Mutating a minibinder against a YlbF family regulator

The target was a YlbF family regulator from Coprobacillaceae.

Target sequence: MNEKIDNLVCAIKEDQRYINFIEASKLLEREDVHQLLIQYQTVLSKLNELKQFDQYIDNSKIRKELKDIKMQMASDDIIQNYYQCYHELNDLLAHVTHIVFNGISDSLDMTGINL

Starting binder: SRRARLRRSRRLLAELFALDMQAYQQFQAVAIIINDDADDDDDDDDEERRMRRRIRALERRFERRKAQWKKALKKMERRLEEEEEEEEEEEEEQ

Predicted complex (target, then binder):
Amino acid sequence: MNEKIDNLVCAIKEDQRYINFIEASKLLEREDVHQLLIQYQTVLSKLNELKQFDQYIDNSKIRKELKDIKMQMASDDIIQNYYQCYHELNDLLAHVTHIVFNGISDSLDMTGINL
Amino acid sequence: SRRARLRRSRRLLAELFALDMQAYQQFQAVAIIINDDADDDDDDDDEERRMRRRIRALERRFERRKAQWKKALKKMERRLEEEEEEEEEEEEEQ
Repeated sequence: MNEKIDNLVCAIKEDQRYINFIEASKLLEREDVHQLLIQYQTVLSKLNELKQFDQYIDNSKIRKELKDIKMQMASDDIIQNYYQCYHELNDLLAHVTHIVFNGISDSLDMTGINL
Repeated sequence: SRRARLRRSRRLLAELFALDMQAYQQFQAVAIIINDDADDDDDDDDEERRMRRRIRALERRFERRKAQWKKALKKMERRLEEEEEEEEEEEEEQ
């Protein structure tokens, strides 16, 4: 029976840090936040195309536009909360990884070969 | 029994790795892209620099964890192959 494996994955999905990340991801789909993210990608793609084909063209206007969008993103509460939620989930997953790897190592005697 | 235990452990690692990868991929889809060739000739906003550092730090932490997962799964694959070979040798010695 693989109940122990299912219980651990389920426990992570019931952890508040995982739930917070999922909820924060849904909030990014609000129209105003979603449009800001699309705007950033569009302007960034345009800048990268210009740099690739003609490095002598003045791109300061596009770079200022990108900077303005980055400033809006950096100060946006929903986007900042999303990054914070991932930070906390990343910490949880790092902790779980450490425990599981040590537990498997102890159980299997990864340093000793039993032949 | 040892082979069955190793298979359960491999599945656990694979499930956790998949969950970790899924969360990272979701995060990366909305993360601000850091590979700006314009590399700070001008004053970047302090908030922009903090966000970029935060994103890069999270990416490095995930990449280290990904390497640990891949290494552990590779070791388990080799151990399962060894258990299978040992069982075949025992059957031949009957």

All structures and outcomes here are model predictions, and none was checked by experiment.

Mutating the binder from A to S at position 38 and R to M at position 61 was predicted to match the starting design. Loop residue 38 only grazed the target either way. On helix 2, M61 traded a salt bridge with target D91 for packing against N90, suggesting that this charge pair was dispensable.

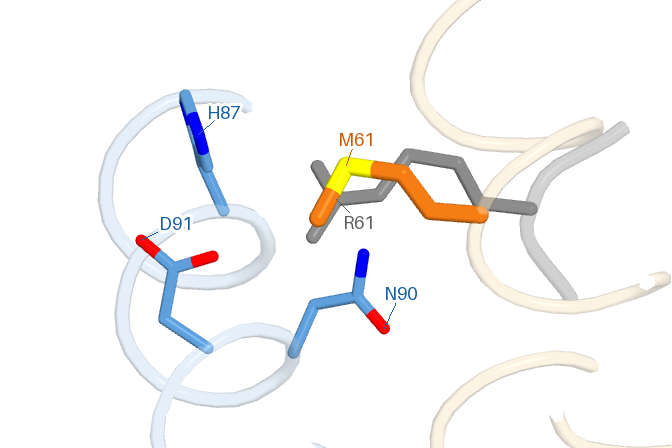
R to M at position 61 near target H87, N90 and D91, with the old side chain gray, the new one orange and target residues blue. These views use one predicted model apiece and draw its polar contacts as dashes; the text counts only contacts that most of the models share.

With R to H at position 54 and I to K at position 55, the mutant was predicted to bind no differently from the start. H54 gave up target Y83 and Q84 but hydrogen bonded and packed with H87. K55 still lay against Y83, as lysine's long hydrocarbon stem allows.

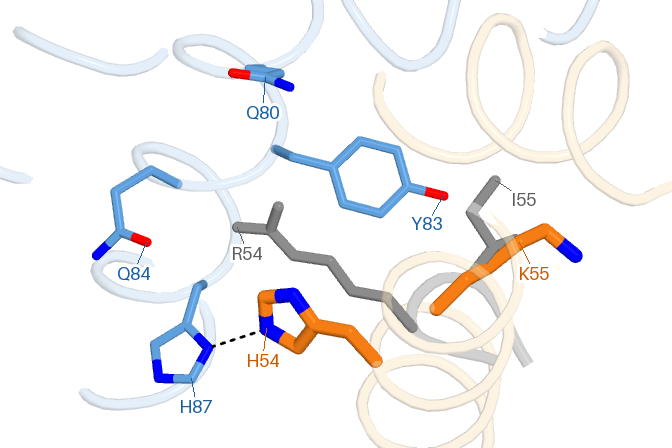
R to H at position 54 and I to K at position 55, near target Y83, Q84 and H87.

For I to F at position 32 with A to L at position 38, computed binding was steady. F32 reached target Y40 and L38 reached L66, but the added hydrophobic contact brought no clear benefit, so the starting design stayed.

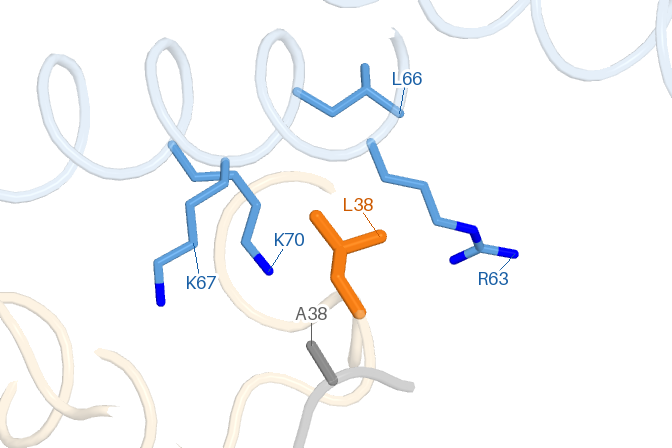
A to L at position 38, near target R63, L66, K67 and K70.

With R to E at position 8 and A to L at position 72, predicted affinity rose. On helix 1, E8 settled against target N2, which arginine had only brushed. On helix 2, L72 kept target F101 and added I104, plausibly filling a hydrophobic patch better than alanine. Neither mutation was tried alone, and both were carried forward in the new best design so far.

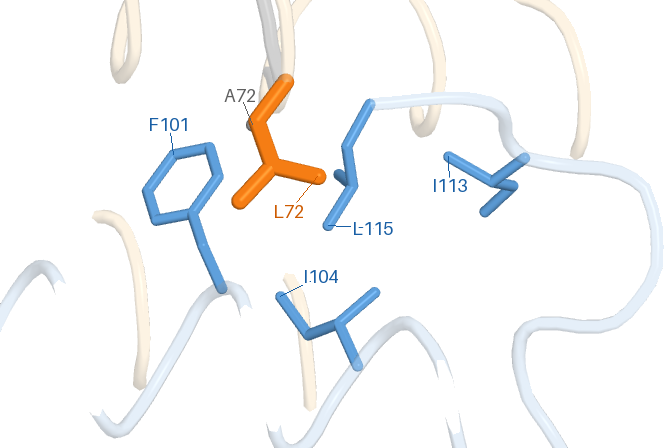
A to L at position 72, near target F101, I104, I113 and L115.

After L to V at position 19 and E to D at position 47, modelled engagement remained level with the best design so far. The shorter V19 only skimmed target K13 and Y18, where leucine had packed, and D47 made no lasting contact. Close packing at 19 seemed unnecessary.

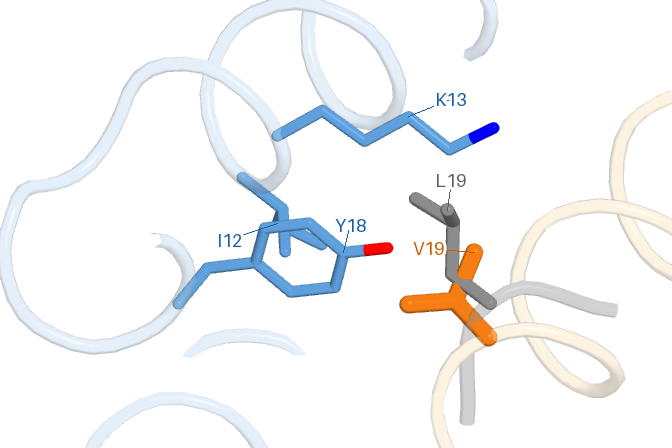
L to V at position 19, near target I12, K13 and Y18.

Changing E to N at position 8 and R to M at position 65 was predicted to leave the best design so far the better binder. N8 loosened from target N2. Arginine had hydrogen bonded to target N90 while lying across L93, A94 and T97, whereas M65, with no polar tip, kept only A94. The pose also shifted, and either mutation could have been responsible.

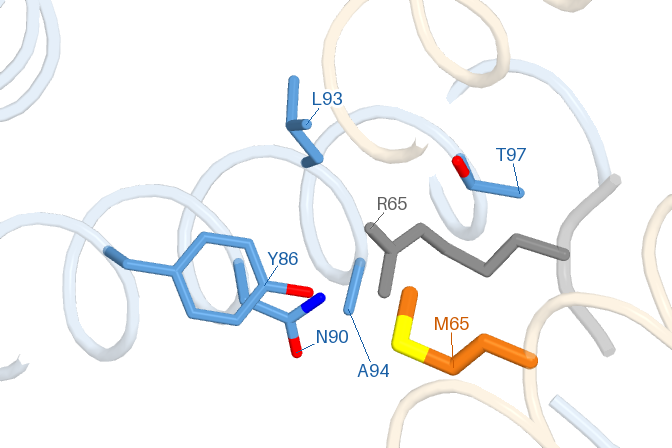
R to M at position 65, near target N90, L93, A94 and T97.

The mutant with D to W at position 40 and R to Y at position 54 was predicted to bind about as well as the best design so far. W40, in the loop, hardly met the target despite its size. Y54 preserved the hydrogen bond that R54 now made to target H87 and added packing there.

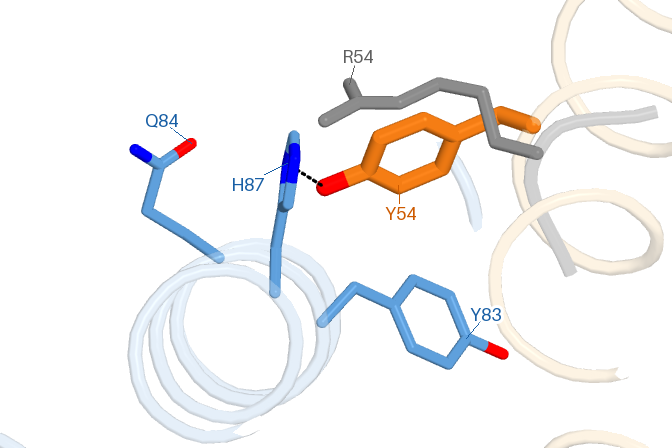
R to Y at position 54, near target Y83, Q84 and H87.

For R to I at position 5 with Q to F at position 68, predicted binding held level. I5 of the binder kept a backbone hydrogen bond to target N2 but lost the salt bridge to D109. F68 spread from target F101 onto T97, V100, I113 and L115, while binder W69 and L72 lost F101, so the ring may have just displaced its neighbors.

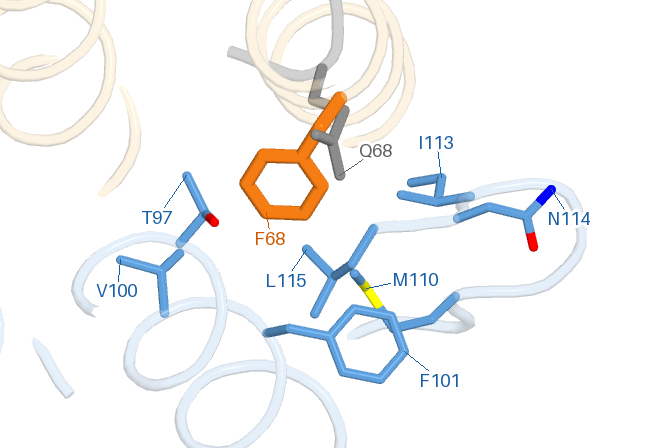
Q to F at position 68, near target T97, V100, F101, I113 and L115.

With F to V at position 27 and R to W at position 65, computed affinity fell. V27 still sat among target Y82, Y83 and Y86. W65 covered target L93 and A94 but lost T97 and the N90 hydrogen bond, and the pose moved. Both replacements of R65 had now fared worse, hinting that arginine mattered, though neither was isolated.

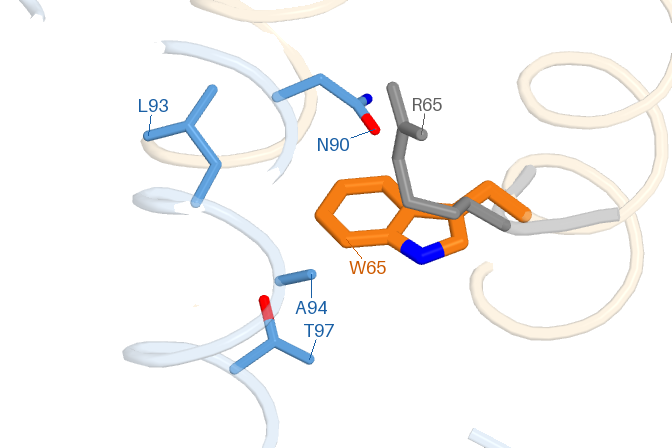
R to W at position 65, near target N90, L93, A94 and T97.

Engagement likely stayed the same, in the model, with A to M at position 23 and I to L at position 33. M23 packed into target Y18, F21 and L89, while L33 kept L37 and Y40 and exchanged M73 for Q41. Binder L19 lost its packing on target K13, among other losses that may have offset the gains.

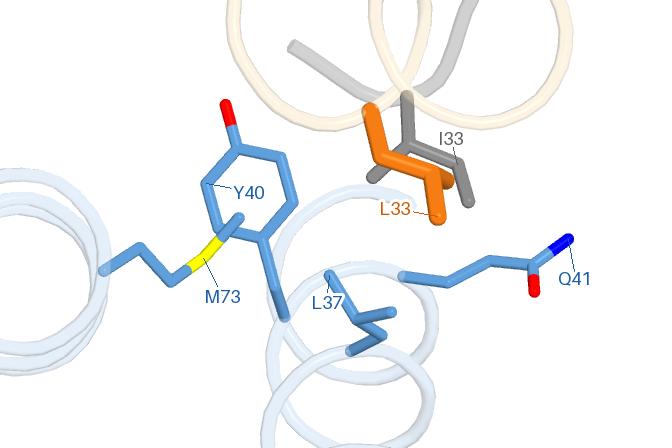
I to L at position 33, near target L37, Y40, Q41 and M73.

Introducing D to Q at position 44 and W to I at position 69 was expected to match the best design so far. Loop residue 44 had no stable contact in either form. I69 still touched target T97 but lost tryptophan's hydrogen bond to it and the packing on F101, at no evident cost.

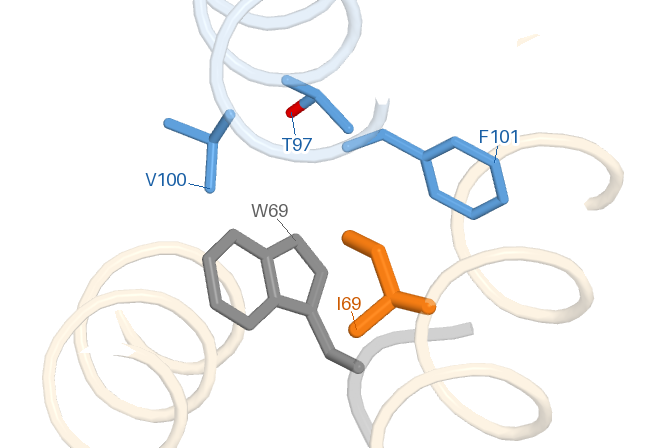
W to I at position 69, near target T97, V100 and F101.

According to the prediction, the mutant with L to I at position 19 and I to Y at position 34 bound better than the best design so far. Y34, on helix 1, packed against target Y83 where isoleucine had met M73, and nearby binder I32 gained target Y40 and L44. I19 made only glancing contacts, much as valine had. That makes the aromatic pairing a tempting explanation, but the mutations were not separated. Both were carried forward.

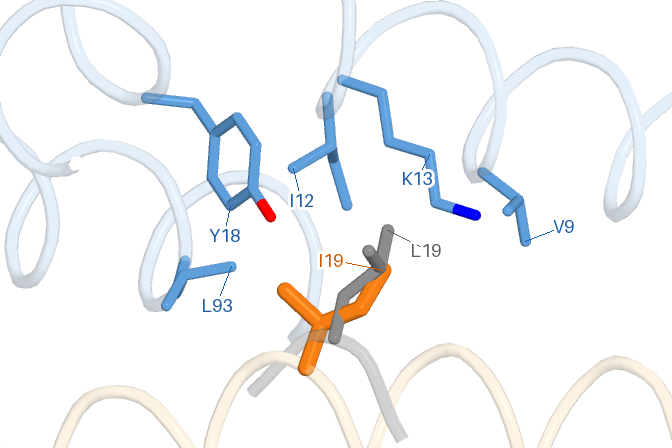
L to I at position 19, near target V9, I12, K13, Y18 and L93.

For R to Q at position 11 with E to N at position 47, predicted binding was lower. Neither original residue had a persistent contact, and Q11 actually gained target I5. The cause may have been indirect, since binder R5, E8 and S9 lost contacts with target N2.

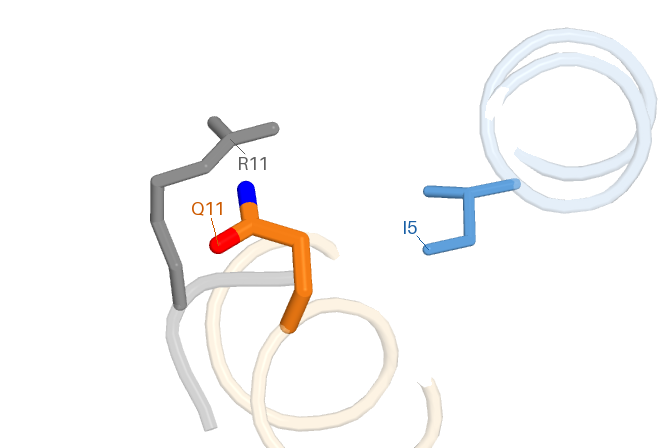
R to Q at position 11, near target I5.

With Y to W at position 24 and K to L at position 71, modelled affinity held steady. The larger W24 packed against target Y86, which tyrosine had barely reached, and residue 71 stayed clear of the target. Meanwhile binder D36 lost its packing on target Y40, and R54 on H87.

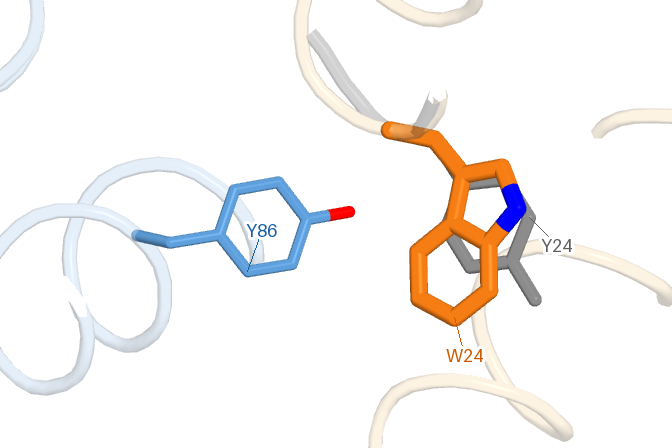
Y to W at position 24, near target Y86.

With M to L at position 51 and W to Y at position 69, engagement was predicted to fade. L51 kept target Y83, and Y69 kept T97 and F101 but lost V100 and the T97 hydrogen bond. Contacts with target N2 also slipped. The I69 mutant had tolerated similar losses, so the contacts do not really explain this drop.

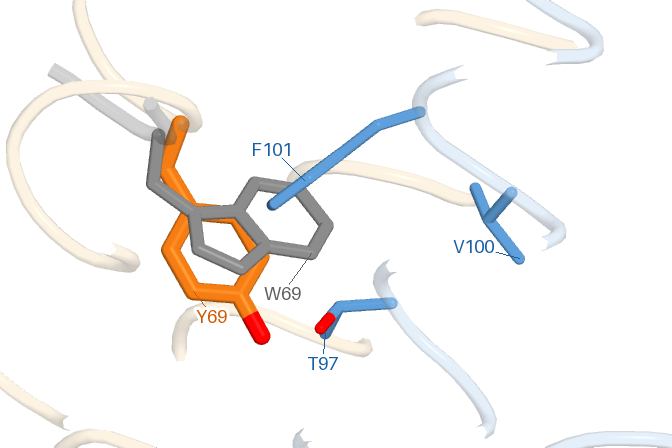
W to Y at position 69, near target T97, V100 and F101.

Changing L to I at position 16 and L to M at position 72 was predicted to equal the best design so far. I16 kept target L8 and V9 and added I12, while M72 kept F101 and added V100 and L115. Both hydrophobic sites seemed tolerant of a different side-chain shape.

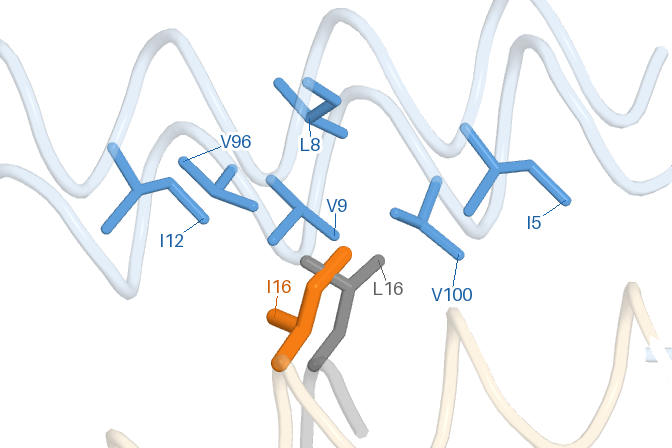
L to I at position 16, near target L8, V9 and I12.

The overall best design carried R to E at position 8, L to I at position 19, I to Y at position 34 and A to L at position 72. It was predicted to bind far better than the start, with a confidently modelled interface.

Final binder: SRRARLRESRRLLAELFAIDMQAYQQFQAVAIIYNDDADDDDDDDDEERRMRRRIRALERRFERRKAQWKKLLKKMERRLEEEEEEEEEEEEEQ

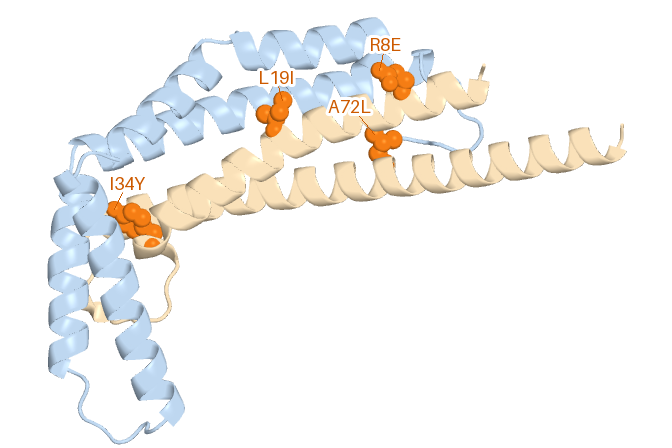
The whole final complex, with the target pale blue, the binder pale orange and side chains that differ from the start as orange spheres.

For this target, the predictions favor two helices laying hydrophobic side chains along its surface. On binder helix 1, that means aliphatic residues at 12, 13 and 16 against target I5, L8 and V9, and F27, V30 and Y34 around target Y82, Y83 and Y86. On helix 2, it means L58 against target Y86 and H87, and W69 with leucine or methionine at 72 against target F101. Among polar residues, they favor E8 beside target N2 and R65, whose tip bonds to target N90 while its stem covers L93, A94 and T97. Because mutations came in pairs, these individual preferences are inferences.

The predictions argue for avoiding hydrophobic replacements of R65 and for caution with changes that loosen helix 1 from target N2, which happened in every weaker mutant but also in some neutral ones. Extra bulk in the loop at 38 or 40 brought no predicted gain, and neither did extra contact at 23, 24 or 68.